# Fitting an antibody to a bacterial YchJ family protein

This site on a bacterial YchJ family protein poses a mixed chemical problem. Aromatic and aliphatic side chains lie among acidic and other polar ones, so a binder must cover oily surface while leaving polar groups with partners or water.

Target sequence: MTNHCYCGNNGSFAQCCEPLIRTAKKPLTPEQLMRSRYSAYSTGNAQYLLDTLAPEKRQLDEKAKIQQTIDSTKWIGLKIVSTEFDDSKPNQGSVEFVAFYQENGIQQLHECSRFIKQDSHWFYLDGEHLPPIKIGRNDRCFCNSGKKYKKCHGN

Starting antibody Fv: VH: QVQLVQSGAEVKKPGSSVKVSCKASGGTYKNIIDSWVRQAPGQGLEYLGYIFPTYDITRYNQKFKGRVTITADKSTSTAYMELSSLRSEDTAVYYCAREVLESLTQPSRYYWGQGTMVTVSS VL: DVVMTQSPLSLPVTLGQPASISCRSSQSVVTPFLNTYLYWFQQRPGQSPRRLIYKVSNRDSGVPDRFSGSGSGTDFTLKISRVEAEDVGVYYCMQTLHSPYTFGQGTKLEIK

Structure prediction before any mutation:
């Protein structure tokens, strides 16, 4: 039995996101990058998050802002809603996701994130905030416990 | 290019309801949020709520305590806002607005209807 | 509710001079992934509002480059580098992160 990575993929963190965060291995797709960035927030790797943010988006205090998010946010699940790729623009992609975190109850970061490829490396550009989704009581819980929502985080 | 056209002005008595329509021409129902905003005479803008048709999500300003209902009819490209139990304080111009969310190929766009005057008087 | 506080509320400006409008939120309008949802709208006399700026600093199509937005966290600014007669109206900031979405009180820009 393999555990799930922080990002929700089958397979352990060591088999999924850890090589991308801690070695020279690089994400091959926007979704792979998104999942690795979520895992980096969950494991506290601010440098990876800075290095995978598009260079033109980096402010002088960017790493400190990223660290503040890491310190103040408890991530409890990730759901990938969709991905989009336009063959006519091969250096761009998007990932729509909901990241779940604990802050005075269960919160959602629902975002459609944009990604750009520069010099054969994928970078996060920015995102568009979307309204929270409804989680059905009989849906699989977002934490990948294998339980229905009503018997897990919806209890 | 999207154009939003609202129903005409209305005069209502306290305790009644009003339903304002907003018909969109052009555009699609993909990646949009339809909002309702009001402006009392001489006052600023006040947000009422929105509908996100892709997921059939609605959210309301709690100030209105269930008096506001926002719906959409995709087949006619028309959004609706209904305000019930009208009070004199509800006298305002009611606007619909549409945000077309940013995508890979398109920047964000924001459109407003012309406004609908709703007067509540006894 | 997140309170959006604009300053000044009334802004008389000489034609051709710069103008600056401040907007402060009572809570951060930044997501945990560091995206900021702060918009600026213009309402000319007798007209519907028009969005000028989205996500702090992005100008909408057709908005002149004399308009610029900046800021972070809770403190935001709209600047007009050289005021023109057509710029008369009321300017509103709005946050679109926290429900309900909220506007500032408005800043009335007038030509002296």
């Amino acid at each position: 039995m393999t555990n799930h990575c922080y990002c929700g993929n089958n397979g352990s963190f060591a088999q999924c996101c850890e090589p991308l965060i801690r070695t020279a291995k690089k994400p091959l797709t926007p979704e792979q990058l998104m999942r690795s960035r979520y895992s980096a927030y969950s494991t506290g790797n601010a440098q990876y998050l800075l290095d995978t943010l598009a260079p033109e988006k980096r402010q002088l205090d960017e790493k400190a802002k990223i660290q503040q998010t890491i310190d103040s946010t408890k991530w409890i699940g990730l759901k990938i809603v969709s991905t989009e790729f336009d063959d006519s623009k091969p250096n761009q992609g998007s990932v729509e996701f909901v990241a779940f975190y604990q802050e005075n109850g269960i919160q959602q970061l629902h975002e459609c994130s944009r990604f750009i490829k520069q010099d054969s490396h994928w970078f996060y550009l920015d995102g568009e905030h979307l309204p929270p989704i409804k989680i059905g009581r009989n849906d699989r819980c977002f934490c990948n416990s294998g339980k229905k929502y009503k018997k897990c985080h919806g209890n | 290019q999207v154009q939003l056209v609202q129903s005409g002005a209305e005069v209502k008595k306290p305790g009644s309801s009003v339903k304002v329509s907003c018909k969109a021409s052009g555009g699609t129902y993909k990646n949009i949020i339809d909002s309702w905003v009001r402006q009392a005479p001489g006052q600023g803008l006040e947000y009422l709520g929105y509908i996100f048709p892709t997921y059939d999500i609605t959210r309301y300003n709690q100030k209105f305590k269930g008096r506001v209902t926002i719906t959409a009819d995709k087949s006619t490209s028309t959004a609706y806002m209904e305000l019930s139990s009208l009070r004199s304080e509800d006298t305002a111009v009611y606007y619909c607005a549409r945000e077309v969310l940013e995508s890979l190929t398109q920047p964000s766009r924001y459109y407003w209807g012309q406004g609908t005057m709703v007067t509540v008087s006894s | 509710d997140v309170v959006m506080t604009q300053s000044p509320l009334s802004l008389p400006v000489t034609l051709g001079q710069p103008a600056s409008i401040s907007c402060r939120s009572s809570q951060s309008v930044v997501t945990p992934f560091l995206n900021t949802y702060l918009y600026w709208f213009q309402q000319r006399p007798g007209q519907s509002p028009r969005r000028l700026i989205y996500k702090v600093s992005n100008r909408d199509s057709g908005v002149p480059d004399r308009f610029s937005g900046s800021g972070s966290g809770t403190d935001f600014t709209l600047k007009i580098s050289r005021v023109e007669a057509e710029d008369v109206g009321v300017y509103y900031c709005m946050q679109t992160l926290h429900s309900p979405y909220t506007f500032g009180q408005g800043t009335k820009l007038e030509i002296k």

All structures and binding effects here come from computation, not measurement, and may be mistaken.

H: and L: mark the antibody's heavy and light chains, and residues without a prefix belong to the target. Numbering runs sequentially along each chain. Each mutant is made from, and compared with, the working design, meaning the best so far.

## L:Pro32Phe

Q: In CDR-L1, L:Pro32 rests against Trp75 and Tyr101 and makes a backbone hydrogen bond to Thr69. What happens with phenylalanine here?

A: Predicted binding is far weaker, and proline stays. The mutant cannot be placed reliably, so its contacts are unknown. Proline restricts the backbone and may hold this loop in a shape that fits.

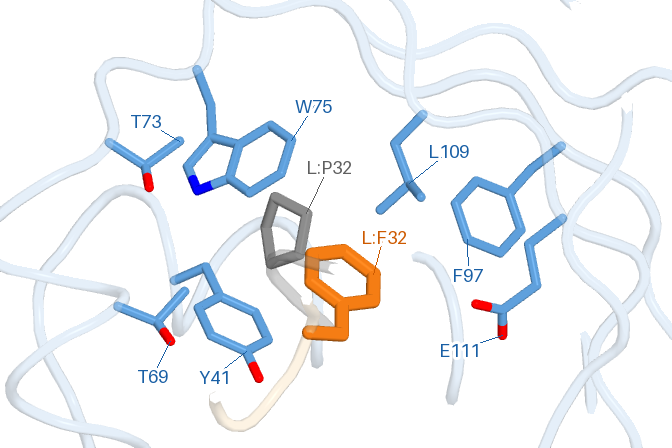
L:Pro32Phe near Thr69 and Trp75, with the old side chain gray, the new one orange and target residues blue. In every panel, a dashed line is a polar contact in that particular model; a bond that most other predictions lack is treated as absent in the text.

## L:Thr96Lys

Q: L:Thr96 in CDR-L3 only grazes His129. How does a long, positive lysine fare?

A: The change is predicted to be advantageous and joins the working design. L:Lys96 makes a backbone hydrogen bond to His129. Elsewhere, H:Tyr55 and H:Ile57 reach Ile133, H:Thr105 meets Gln92, and H:Leu101 leaves Glu128. H:Glu102 also stops crowding the like charges of Asp126 and Glu128. Better electrostatics beside this acidic strand may be the reason.

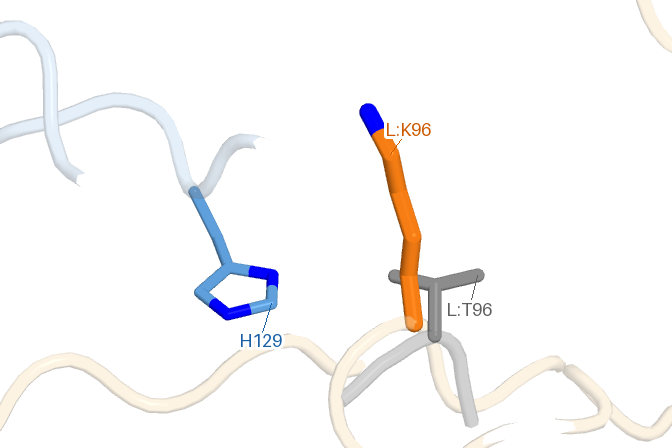
L:Thr96Lys beside target His129.

## H:Ile33Thr

Q: H:Ile33 in CDR-H1 lies against Pro131. What does the smaller, more polar threonine do?

A: It is predicted to be tolerated, without benefit, so isoleucine remains. Threonine has no lasting target contact. The loss may matter little because H:Tyr50 and H:Phe52 also cover Pro131.

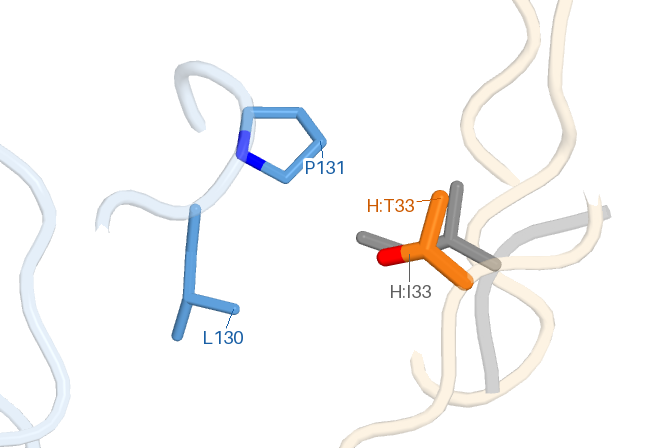
H:Ile33Thr with target Leu130 and Pro131.

## L:Phe33Met

Q: L:Phe33 in CDR-L1 sits among Met34, Tyr41, Trp75, Phe97 and Leu109. How does methionine compare?

A: Predicted binding is stronger, and methionine is carried forward. It touches the same residues, while neighbouring L:Leu34 gains contact with Thr69. A flexible hydrophobic chain probably settles into this pocket more easily than a rigid ring.

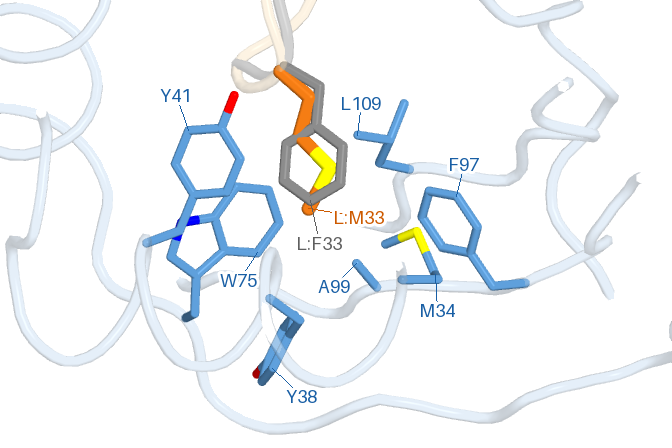
L:Phe33Met among target Met34, Tyr41, Trp75, Phe97 and Leu109.

## L:Lys96Thr

Q: In the current model, L:Lys96 only brushes His129. What follows from restoring threonine?

A: The reversal is expected to hurt, so lysine is kept. This time threonine makes the backbone hydrogen bond to His129, so that bond cannot explain the preference. Both comparisons favor lysine, perhaps through longer-range attraction to nearby acidic residues.

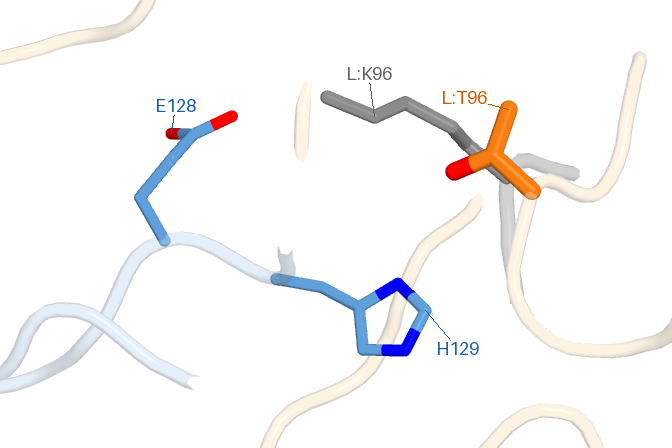
L:Lys96Thr near target Glu128 and His129.

## L:Pro32Phe beside L:Met33

Q: L:Pro32 now touches Thr73, Trp75 and Tyr101, and still bonds to Thr69. What does phenylalanine do with methionine next door?

A: It is predicted to be severely damaging and is dropped. The ring contacts Tyr41, Thr69, Trp75 and Leu109, and the backbone bond switches to Tyr41. L:Met33 trades Trp75 for Glu111 and Tyr124, while L:Leu34 trades Lys65 and Thr69 for Glu62. The loop appears to be displaced, and its new contacts do not compensate.

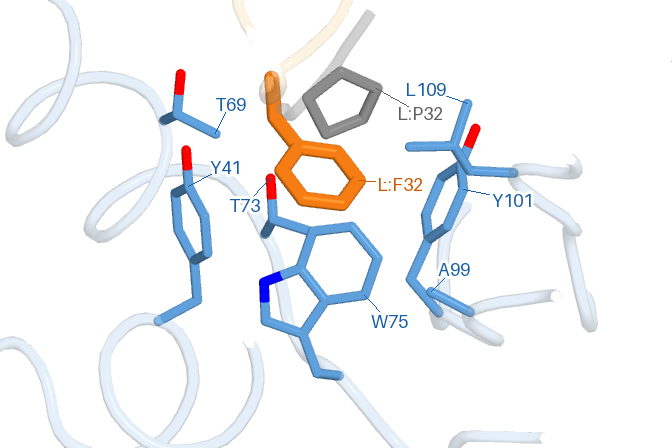
L:Pro32Phe with target Tyr41, Thr69, Trp75 and Leu109.

## L:Pro32Gln

Q: How does flexible, polar glutamine fare in place of L:Pro32, against Thr69, Thr73, Trp75 and Tyr101?

A: Predicted binding is again far weaker, and proline is retained. Glutamine touches all of these residues but loses the backbone bond to Thr69, and H:Leu104 loses Phe85. Since two unlike replacements both do badly, proline's compact shape and backbone constraint are probably what count.

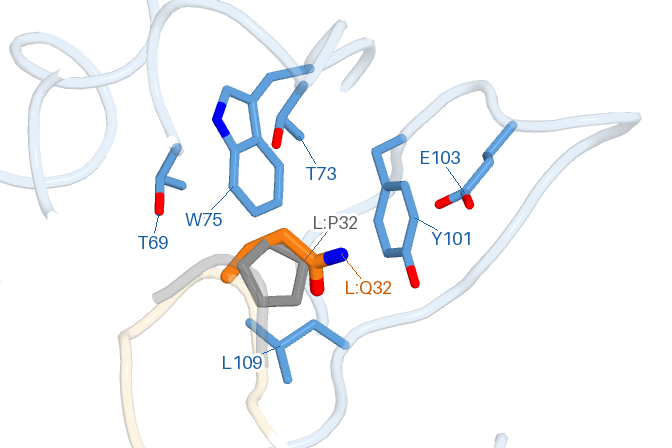
L:Pro32Gln with target Thr69, Thr73, Trp75 and Tyr101.

## L:Leu97Phe

Q: L:Leu97 in CDR-L3 leans on His129. What difference does an aromatic ring make?

A: Predicted binding is essentially unchanged, and leucine stays. Phenylalanine also lies against His129, and its extra surface apparently finds nothing more to cover.

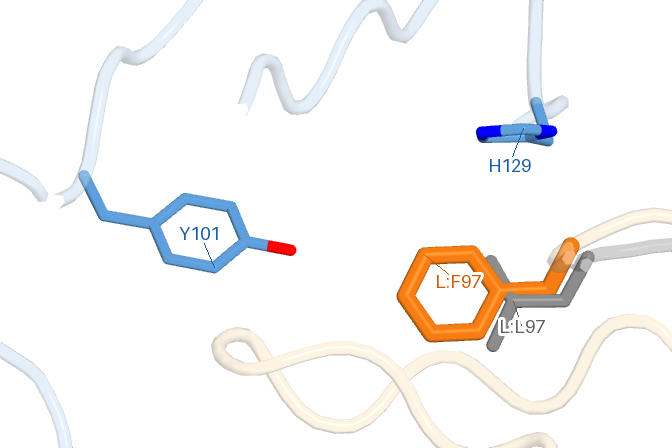
L:Leu97Phe near target Tyr101 and His129.

## H:Thr105Ser

Q: H:Thr105 in CDR-H3 makes only glancing contact with Lys89. What happens when serine removes its methyl group?

A: The change is predicted to be neutral and is not adopted. Serine skims Lys89 in the same way, suggesting that the methyl group contributes little.

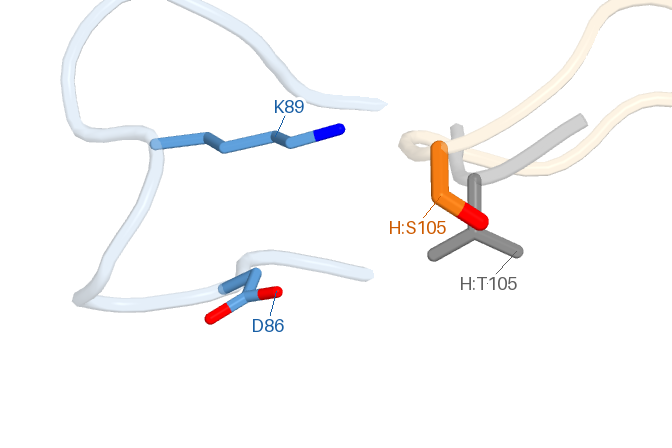
H:Thr105Ser near target Asp86 and Lys89.

## H:Leu104Val

Q: H:Leu104 in CDR-H3 lies across Glu84, Phe85, Gly93 and Ser94. How does the shorter valine do?

A: Valine is expected neither to help nor to hurt, so leucine remains. It keeps only Glu84 and Gly93, while H:Thr105 picks up Asp86. This patch seems not to demand an exact fit.

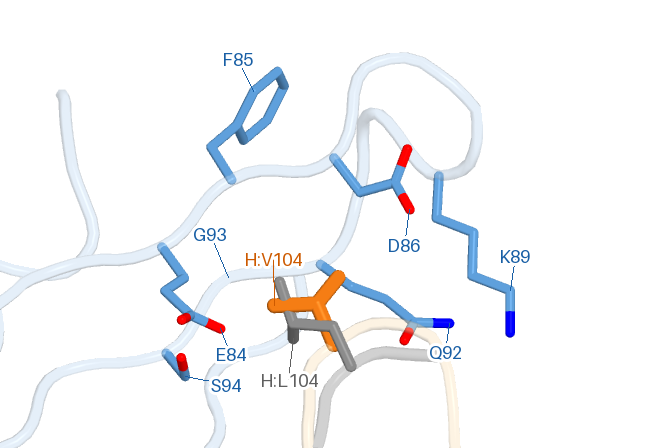
H:Leu104Val with target Glu84, Phe85, Gly93 and Ser94.

## H:Tyr55His

Q: H:Tyr55 in CDR-H2 hydrogen-bonds to Glu96 and touches Val81, His110 and Ile133. What is the effect of histidine?

A: It is predicted to be tolerated, and the working design keeps tyrosine. Histidine preserves these contacts except Val81, and H:Thr105 gains a hydrogen bond to Gln92. Either ring can donate a hydrogen bond while packing, which may explain the tie.

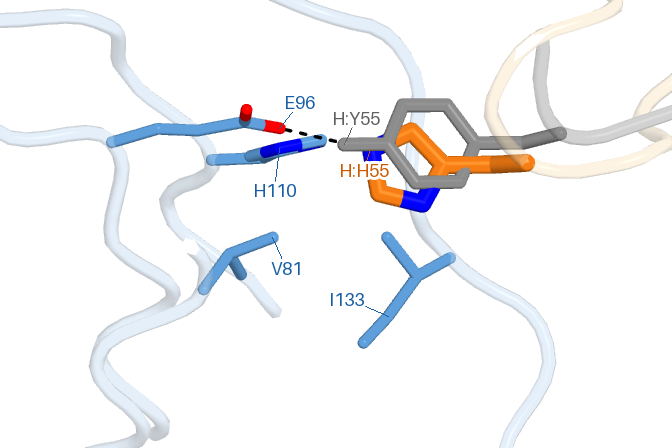
H:Tyr55His with target Val81, Glu96, His110 and Ile133.

## L:Leu97Lys

Q: What if L:Leu97, resting on His129, becomes a charged lysine?

A: Predicted binding stays about level, and the change is left out. Lysine gives up His129 and only just reaches Tyr101. That packing therefore looks dispensable, and the benefit of lysine at the adjacent position does not extend here.

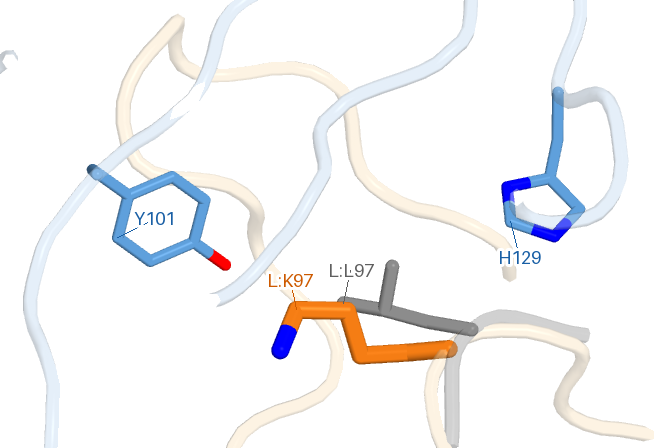
L:Leu97Lys near target Tyr101 and His129.

## L:Asn35Tyr

Q: L:Asn35 in CDR-L1 hydrogen-bonds to Glu111 and Tyr124. How does tyrosine, larger but also able to hydrogen-bond, compare?

A: It is expected to hurt greatly, so asparagine stays. No dependable arrangement of the complex emerges to show why. Plausibly, a long aromatic side chain cannot fit where the small amide meets both partners.

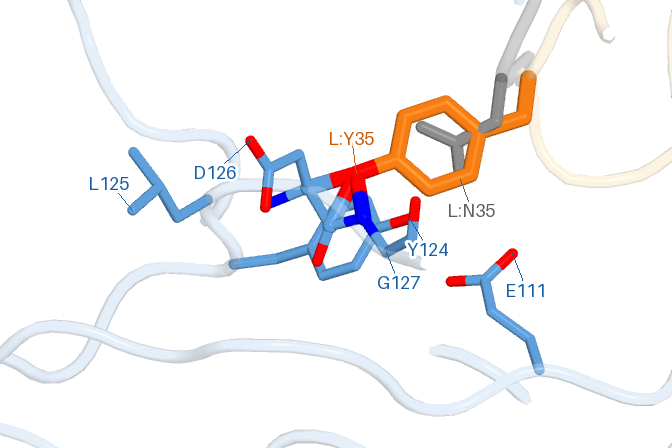
L:Asn35Tyr near target Glu111, Tyr124 and Gly127.

## H:Asn31His

Q: H:Asn31 in CDR-H1 has no consistent contact with the target. What does histidine do there?

A: The change is predicted to be advantageous and enters the working design. Histidine hydrogen-bonds to Glu96 and lies against both it and Leu130. H:Lys30 gains a hydrogen bond to Ser82, and H:Thr105 one to Gln92. H:Leu101 moves from Leu130 to Cys112, and H:Leu104 loses Gly93. A polar ring may suit this spot, where an acid adjoins a hydrophobic side chain.

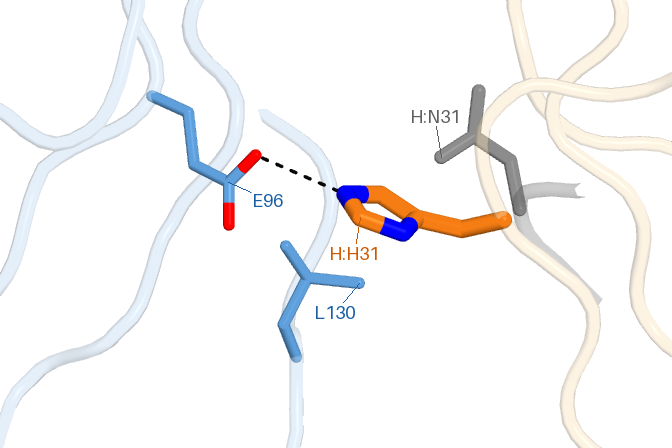
H:Asn31His with target Glu96 and Leu130.

## H:Leu104Ile

Q: H:Leu104 now contacts Glu84 and Ser94. What happens with isoleucine, which branches closer to the backbone?

A: Predicted binding is about the same, and leucine is kept. Isoleucine shifts to Phe85 and Asp86, while H:Tyr29 meets Glu84 and H:Ile32 meets Leu130. H:Lys30 loses its bond to Ser82, and H:His31 loses its Glu96 bond and Leu130 contact. The new packing may offset these losses, or those contacts may explain only part of histidine's advantage.

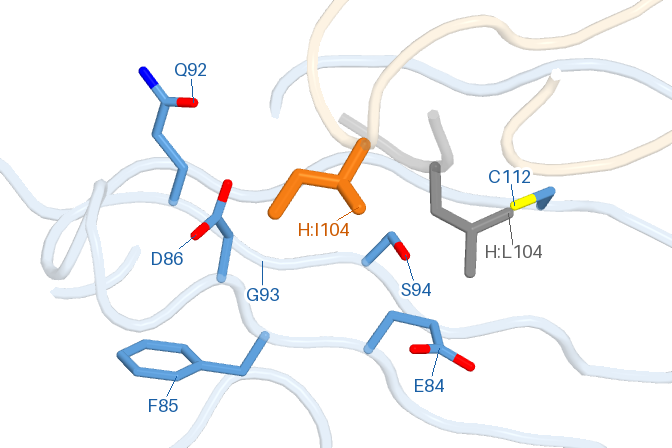
H:Leu104Ile with target Glu84, Phe85, Asp86 and Ser94.

## H:Asn31His + L:Phe33Met + L:Thr96Lys

The best design overall carries these three changes, and its predicted binding is far stronger than that of the start. Its interface is modelled with confidence.

Final sequence: VH: QVQLVQSGAEVKKPGSSVKVSCKASGGTYKHIIDSWVRQAPGQGLEYLGYIFPTYDITRYNQKFKGRVTITADKSTSTAYMELSSLRSEDTAVYYCAREVLESLTQPSRYYWGQGTMVTVSS VL: DVVMTQSPLSLPVTLGQPASISCRSSQSVVTPMLNTYLYWFQQRPGQSPRRLIYKVSNRDSGVPDRFSGSGSGTDFTLKISRVEAEDVGVYYCMQKLHSPYTFGQGTKLEIK

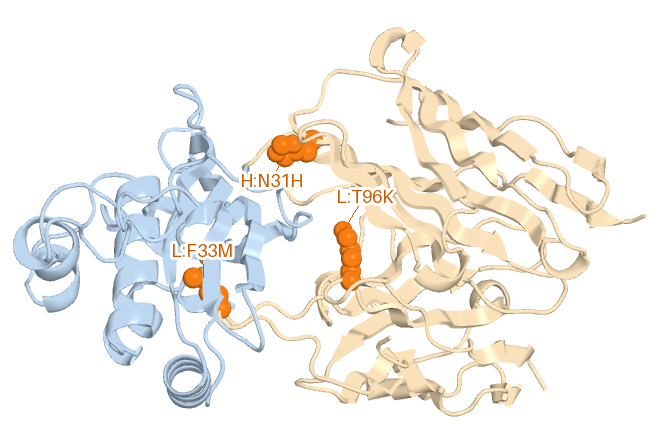
The whole final complex, with the target pale blue, the binder pale orange and side chains that differ from the start as orange spheres.

## What this target wants from a binder

The predictions put most weight on CDR-L1. They favor compact L:Pro32 beside Thr69 and Trp75, flexible hydrophobic L:Met33 in the largely aromatic pocket, and the small amide of L:Asn35 bonding to Glu111 and Tyr124.

Around that core, they favor positive L:Lys96 near the acidic strand bearing His129, and hydrogen-bonding rings facing Glu96: H:His31, together with H:Tyr55 or a histidine in its place. H:Ile33, H:Leu104, H:Thr105 and L:Leu97 accept the replacements tried with little predicted effect.

The predictions argue most strongly against replacing L:Pro32 with a bulky or flexible residue, or L:Asn35 with a large aromatic one. They also caution against judging a side chain by how much it touches, since new contacts can come at the cost of a loop's fit.